Mutating an antibody Fv against a BclA C-terminal domain

The target is a BclA C-terminal domain-containing protein from the Bacillus cereus group, and the sequence used may cover only one domain. The antibody faces a site made largely of loops, with a few neighbouring strand residues.

Target sequence: MNPATVQVADGNAVPLTFNSVINGTAISHTPGSTNITLAPNQTYYAFYEASSNLGFADQGTAILQLELNGSLLNGSQSEVNLSQTATNFPPDFTRLSLSSGAVFNTGAGTNTLTLVNASGHAIDVEGANINIIKLQ

Starting heavy-chain and light-chain variable domains: VH: EVQLVESGGGLVQPGGSLRLSCAASGFTFSSYWMSWVRQAPGKGLEWVSLIHRNSDRIYYADSVKGRFTISRDNSKNTLYLQMNSLRAEDTAVYYCAREEKGDSNIGLDVWGQGTLVTVSS VL: DIQMTQSPSSLSASVGDRVTITCQASQDIGDFLNWYQQKPGKAPKLLIYDATTLQTGVPSRFSGSGSGTDFTFTISSLQPEDIATYYCQQDLSVEYTFGQGTKVEIK

The two are predicted to dock like this:
Amino acid sequence: MNPATVQVADGNAVPLTFNSVINGTAISHTPGSTNITLAPNQTYYAFYEASSNLGFADQGTAILQLELNGSLLNGSQSEVNLSQTATNFPPDFTRLSLSSGAVFNTGAGTNTLTLVNASGHAIDVEGANINIIKLQ
Amino acid sequence: EVQLVESGGGLVQPGGSLRLSCAASGFTFSSYWMSWVRQAPGKGLEWVSLIHRNSDRIYYADSVKGRFTISRDNSKNTLYLQMNSLRAEDTAVYYCAREEKGDSNIGLDVWGQGTLVTVSS
Amino acid sequence: DIQMTQSPSSLSASVGDRVTITCQASQDIGDFLNWYQQKPGKAPKLLIYDATTLQTGVPSRFSGSGSGTDFTFTISSLQPEDIATYYCQQDLSVEYTFGQGTKVEIK
Repeated sequence: MNPATVQVADGNAVPLTFNSVINGTAISHTPGSTNITLAPNQTYYAFYEASSNLGFADQGTAILQLELNGSLLNGSQSEVNLSQTATNFPPDFTRLSLSSGAVFNTGAGTNTLTLVNASGHAIDVEGANINIIKLQ
Repeated sequence: EVQLVESGGGLVQPGGSLRLSCAASGFTFSSYWMSWVRQAPGKGLEWVSLIHRNSDRIYYADSVKGRFTISRDNSKNTLYLQMNSLRAEDTAVYYCAREEKGDSNIGLDVWGQGTLVTVSS
Repeated sequence: DIQMTQSPSSLSASVGDRVTITCQASQDIGDFLNWYQQKPGKAPKLLIYDATTLQTGVPSRFSGSGSGTDFTFTISSLQPEDIATYYCQQDLSVEYTFGQGTKVEIK
């Protein structure tokens, strides 16, 4: 979880500043790290939620996704678009909600899960949280 | 040691095609974003194209969109640029460059030596 | 796209002089600015990223400052090997854009 606002470059992962609840050893995360370590050969459900604005842009697209070892987990991408439809709209205070999830298997080796900005530009991310349940 | 080596440049007529290659060594190629950047003789740098580590996102400069195709083969540690419908203004030295992504944003930290493409009648 | 404007386009200075190059972005780009050095006949080399952070192995005479739209690159004491063209570049968003370059020569 990261309750603060953080700037995230395109292609970079969202840092998580603390752990709310971790049970067992199948899921581990060092606070402040972007990386969540998952046990090999398991099945997980992961769900995330965050709010974002477009950082320095007045309009455009914000995209977040889950990646396992740097590869997109199919179905985990979320997208919002802010189009400029009102000239008095202050973009600095407009935040859009992004959420998605995936069920996936881990492989035999190292398994690193990240929440990644895929927008094509830097975005401002606030309140990012990831919930992970080992299913088997 | 980290290395990028471009090849495939040469002389081509307007409307022609050329395929550039960039061979990577000394690092985990599949972990990096890769770009092509070009420099016309006596001119500045112009970014051309970018491909993500798994080819899941690809971007082009407007000046080359629809004519150039970037691709990569992670099993061969090689980046490619297919250039079609070449114009005189595409004459440049073409560099490949890598970009680290994850928890830092370092920019284009390693460049190849470049390969010259000349588009002339 | 985001336009990057460098000033000056060229300069001449003596060995030991302080050299300053400016770069202005057409919009607020935060700290998403990189500086590159390109020596004659060579590929560009990254010197500074995130506006102020020196790349590993880069001499401490090089520095960057600024945020938002106005950025400065400084060589505190110019050396003969610093003859090069210097480029700023934004990586806030694709498509990446470079400044037009600043050619630095020795008097």

Residues are numbered sequentially along each chain, not by an antibody numbering scheme. All structures and binding effects described here come from computation, not measurement. Each mutant is made from the running best, initially the starting design, and compared with it.

1. Heavy-chain S104G removes the side chain of a CDR-H3 serine whose backbone hydrogen-bonds to target N12. The mutant is predicted to lose affinity and is set aside. The model cannot place it reliably on the target. Glycine could make the same backbone bond, so the cost may lie in a more flexible loop.

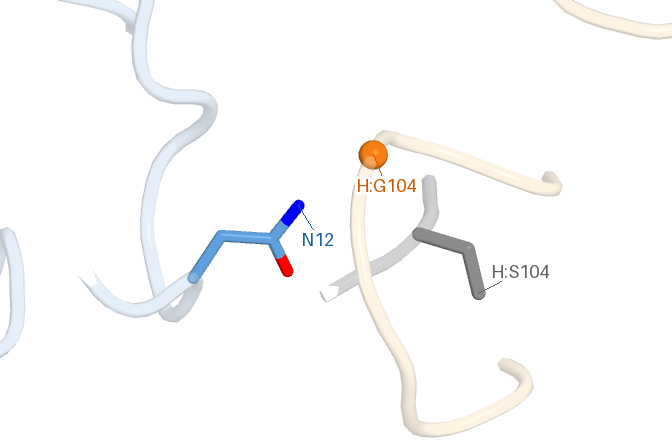
Heavy-chain S104G is overlaid on the earlier pose near target N12, with the old side chain gray, the new residue orange and the target blue. Throughout, dashed lines are the polar contacts of just the one model drawn; the description keeps to bonds found in a majority of the models.

2. Heavy-chain N105S/light-chain G30W changes an asparagine resting against target A9 and a CDR-L1 glycine with no lasting contact. The predicted interaction is essentially unaffected, and neither mutation is kept. The serine only grazes target A9 and N12, while the tryptophan lies against Q7, A122, I123 and D124. A gain may offset a loss, or both changes may matter little.

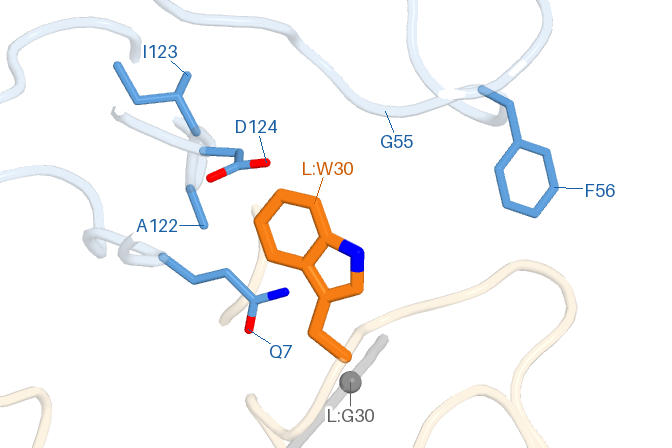
Light-chain G30W is shown with target Q7, F56, A122, I123 and D124.

3. Heavy-chain S104R/light-chain D28S alters the serine bonded to target N12 and an aspartate that brushes target F56. One would expect this mutant to bind more weakly than the running best, which stays. No dependable binding geometry emerges. A long arginine may fit poorly in the CDR-H3 loop, but its effect cannot be separated from that of the light-chain mutation.

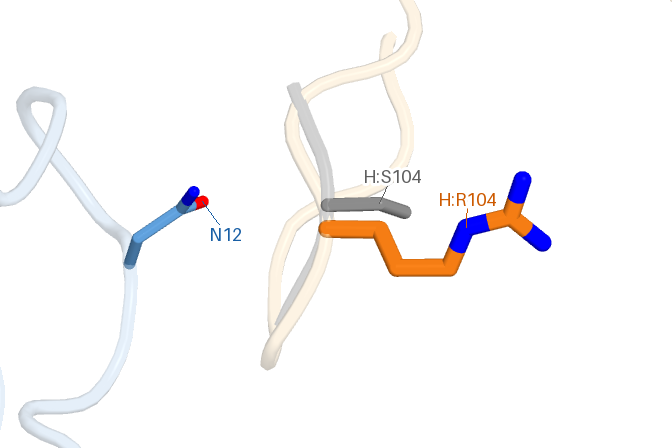
Heavy-chain S104R is shown beside target N12.

4. Heavy-chain R57M/S104Y replaces a CDR-H2 arginine that hydrogen-bonds to the backbone of target A118, along with the same serine. Predicted recognition of the target is poorer, and the pair is dropped. The position of the Fv becomes uncertain. Methionine cannot donate the arginine's hydrogen bond and tyrosine is much bulkier than serine, so either could be responsible.

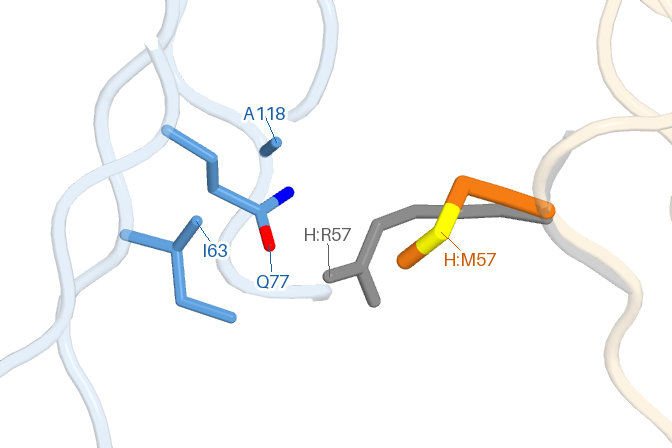
Heavy-chain R57M is overlaid on the earlier pose near target I63, Q77 and A118.

5. Heavy-chain W33F/R57K changes the CDR-H1 tryptophan lying against target D10 and G11, and the arginine bonded to target A118. The mutant is predicted to gain affinity and becomes the running best. Phenylalanine keeps both contacts, whereas lysine only skims target I63 and A118. Heavy-chain H52 now hydrogen-bonds to target D10 and touches A118, and heavy-chain R53 bonds to the backbone of target G11. Heavy-chain N54 loses its bond to target S71, but heavy-chain D56 no longer sits close to the like charge of target E67. The pair may let CDR-H2 settle more comfortably, though neither mutation can be credited alone.

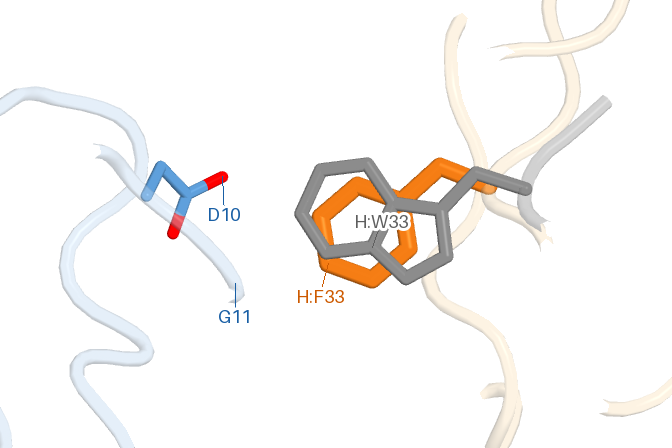
Heavy-chain W33F is shown with target D10 and G11.

6. Light-chain V94E puts a charge in place of a CDR-L3 valine that touches target G120 and shares a backbone hydrogen bond with it. The modelled interaction is about as good as before, and valine stays. Glutamate preserves the bond and packs against target D10 and G120, but brings its negative charge near D10, and a few heavy-chain contacts disappear. The tolerance probably reflects a bond that needs no particular side chain.

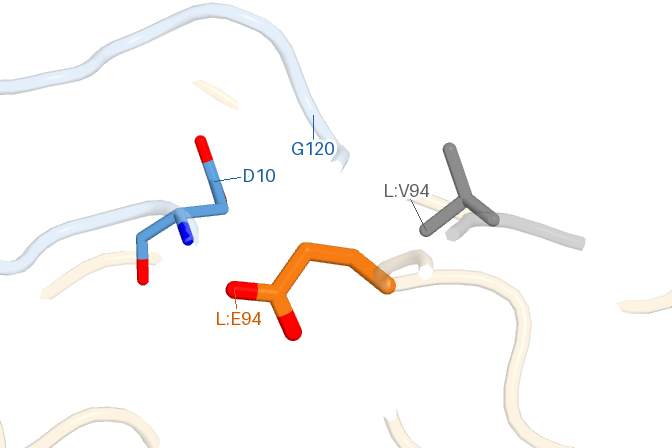
Light-chain V94E is shown with target D10 and G120.

7. Heavy-chain F33D exchanges the ring against target D10 and G11 for a short acid. One would expect this mutant to bind far more weakly, and it is discarded. It has no well-defined placement on the target. Loss of nonpolar surface is a likely cause, perhaps compounded by repulsion from target D10.

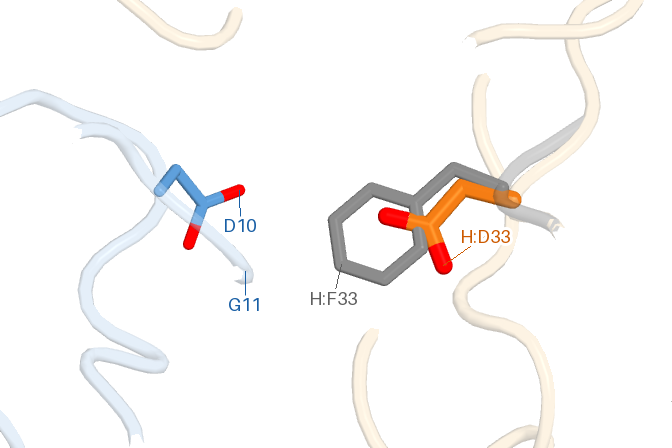
Heavy-chain F33D is overlaid on the earlier pose near target D10 and G11.

8. Heavy-chain K101T/S104R changes two CDR-H3 residues. The lysine hydrogen-bonds to the backbone of target D10 and lies along D10 and G11, while the serine bonds to target N12. Predicted recognition is much poorer, so the running best stands. The model finds no convincing complex. Threonine may be too short to do the lysine's job, although the arginine, also present in mutant 3, could contribute.

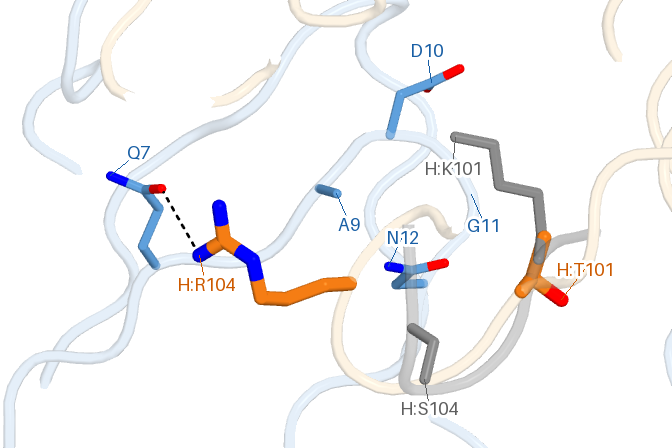
Heavy-chain K101T/S104R is shown with target Q7, A9, D10, G11 and N12.

9. Heavy-chain F33N places a neutral amide where the ring meets target D10 and G11. The mutant is predicted to lose a great deal of affinity, and phenylalanine stays. Again the binding geometry is unresolved. Because asparagine fares much like aspartate, charge alone is an unlikely explanation, and the position appears to need a larger, nonpolar side chain.

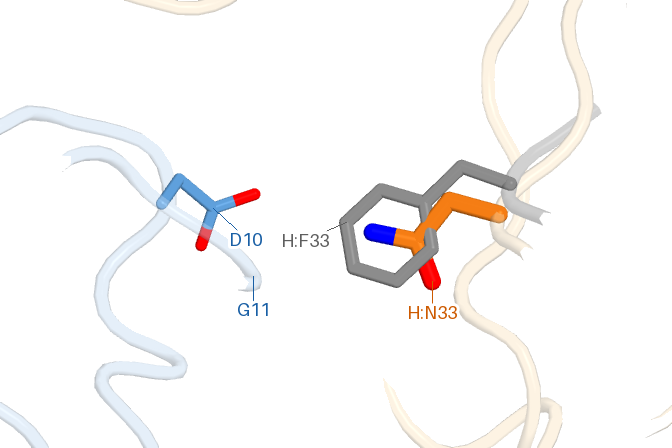
Heavy-chain F33N is shown with target D10 and G11.

10. Heavy-chain K57R/light-chain S93F restores arginine in place of the lysine skimming target I63 and A118, and enlarges a CDR-L3 serine that touches target H121. The predicted interaction benefits, and both mutations enter the running best. Arginine makes only glancing contact with target I63, Q77 and A118. Phenylalanine packs against both A57 and H121 of the target, and light-chain V94 now reaches target D10. The added nonpolar contact is a plausible source of the gain, but no single mutant tests this.

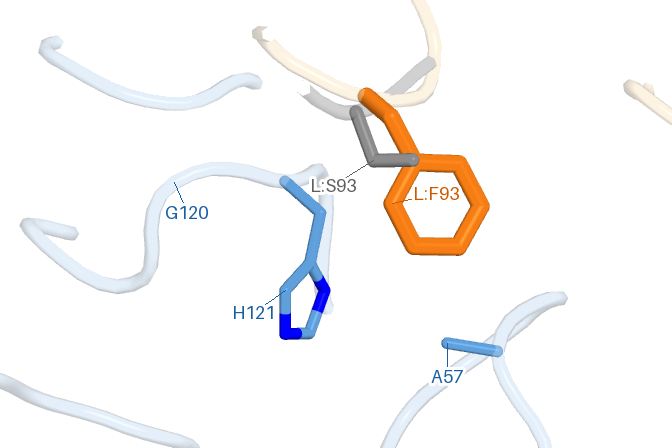
Light-chain S93F is shown with target A57, G120 and H121.

11. Heavy-chain F33L/N54D changes the ring against target D10 and G11 and a CDR-H2 asparagine bonded to the backbone of target G70. One would expect this mutant to bind about as tightly as the running best, which is retained. Leucine makes no persistent target contact, aspartate bonds to target S71 instead, and heavy-chain R53 leaves target G70. Unless the aspartate masks a loss, nonpolar bulk at heavy-chain position 33 may matter more than the ring itself.

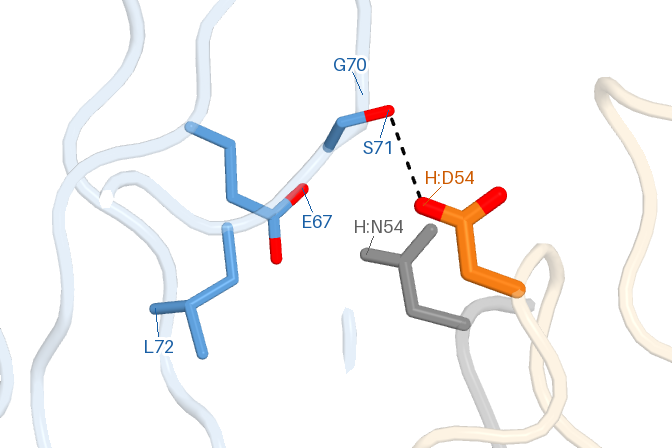
Heavy-chain N54D is shown with target E67, G70, S71 and L72.

12. Heavy-chain K101S/light-chain V94N replaces the lysine bonded to target D10 and the valine that touches target D10 and G120 and pairs with the G120 backbone. Computed recognition is far poorer, and neither mutation is carried forward. The Fv cannot be positioned with confidence. Both mutants that shorten the lysine fall sharply, which suggests that it matters, though each carries a second change.

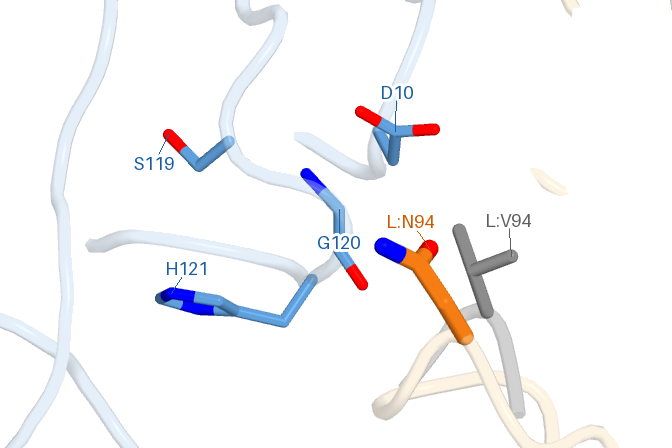
Light-chain V94N is overlaid on the earlier pose near target D10, S119, G120 and H121.

13. Heavy-chain N54Q/light-chain G30F lengthens the asparagine bonded to target G70 and adds a ring at a glycine that now brushes target F56. The mutant is predicted to keep roughly the same affinity and is not adopted. Glutamine only grazes target G70 and S71, while phenylalanine packs against Q7 and F56. Light-chain D28 loses contact with target F56, and heavy-chain R53 loses its bond to target G11. The new contacts may simply replace old ones.

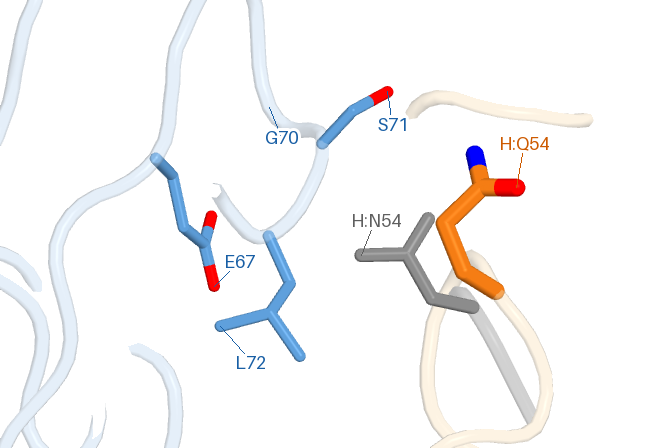
Heavy-chain N54Q is shown with target E67, G70, S71 and L72.

14. Heavy-chain Y59T shortens a CDR-H2 tyrosine that rests on target G120. The predicted interaction suffers, and tyrosine stays. Threonine has no stable target contact, and new contacts from heavy-chain R57 to target S119 and G120 do not make up the difference. Glycine leaves its backbone exposed, and a flat ring is probably well suited to covering it.

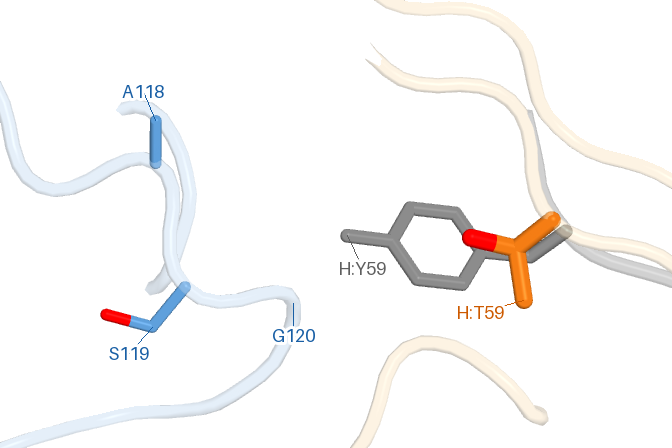
Heavy-chain Y59T is shown with target A118, S119 and G120.

15. Light-chain L92A trims a CDR-L3 leucine that packs against target F56 and shares a backbone hydrogen bond with target A122. One would expect this mutant to bind much more tightly, and it becomes the running best. Alanine keeps the backbone bond but gives up target F56, which light-chain F93 now contacts. Heavy-chain D103 reaches target T34, while heavy-chain R53 loses its bond to target G11 and heavy-chain K101 its packing on target D10. Leucine may have been crowding the site, keeping the neighbouring ring away from F56.

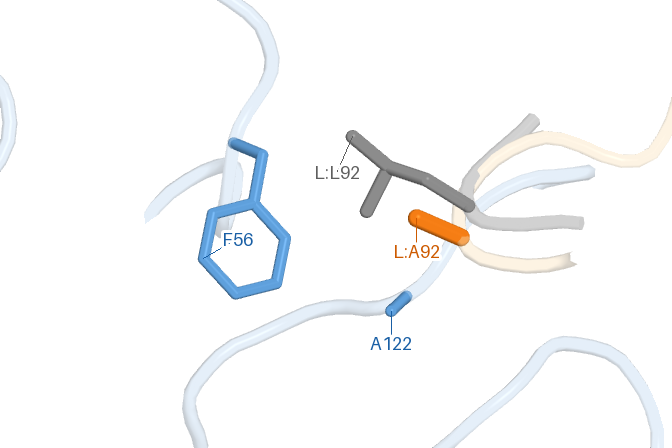
Light-chain L92A is shown with target F56 and A122.

16. Heavy-chain Y59L substitutes an aliphatic side chain for the tyrosine on target G120. Predicted recognition is poorer, and the mutation is left out. Leucine hardly reaches the glycine. Heavy-chain N54 regains its bond to target S71, but heavy-chain D56 again approaches the like charge of target E67. Taken with the threonine result, this suggests a need for the reach or flat face of the ring, beyond hydrophobicity alone.

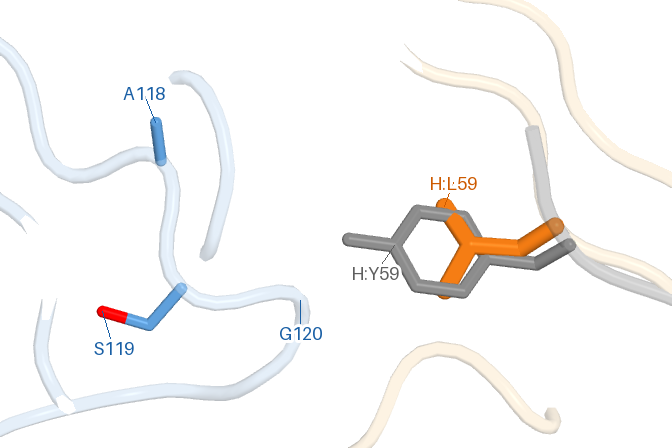
Heavy-chain Y59L is shown with target A118, S119 and G120.

The best design overall is mutant 15, which differs from the start by heavy-chain W33F and light-chain L92A/S93F. It is predicted to bind far better than the starting Fv, although its modelled interface carries only moderate confidence.

Final sequences: VH: EVQLVESGGGLVQPGGSLRLSCAASGFTFSSYFMSWVRQAPGKGLEWVSLIHRNSDRIYYADSVKGRFTISRDNSKNTLYLQMNSLRAEDTAVYYCAREEKGDSNIGLDVWGQGTLVTVSS VL: DIQMTQSPSSLSASVGDRVTITCQASQDIGDFLNWYQQKPGKAPKLLIYDATTLQTGVPSRFSGSGSGTDFTFTISSLQPEDIATYYCQQDAFVEYTFGQGTKVEIK

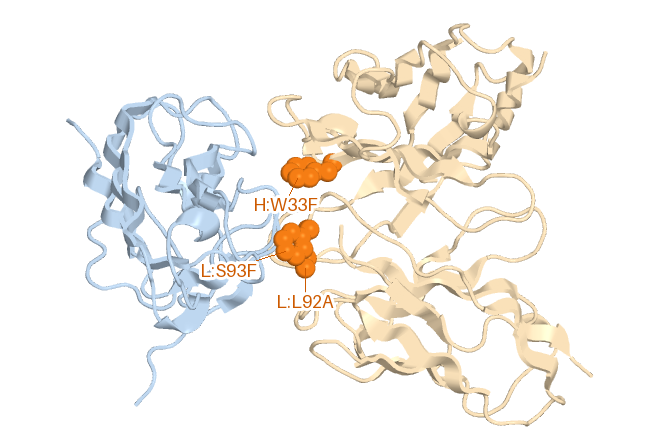
The final complex shows the target in pale blue, the antibody in pale orange and the side chains that differ from the start as orange spheres.

The predictions favor a binder that grips the target's A9 to A13 loop with the heavy chain. That means a sizeable nonpolar residue such as phenylalanine at heavy-chain position 33, and hydrogen bonds to target D10 from heavy-chain H52 and probably K101. Heavy-chain G102 and S104 supply backbone bonds to target N12 and A13. In CDR-H2, heavy-chain R53 forms a salt bridge with target E67, R57 bonds to target A118, and the ring of Y59 covers target G120.

In the light chain, the predictions favor a small side chain at position 92, with F32 and F93 against target F56, while positions 92 and 94 pair with the backbone of target A122 and G120. Rings at light-chain position 30 bring no evident net gain in the pairs tried. The predictions argue against small polar residues at heavy-chain position 33, threonine or leucine at 59 and glycine at 104. Less certainly, they also discourage shortening heavy-chain K101 or enlarging heavy-chain S104.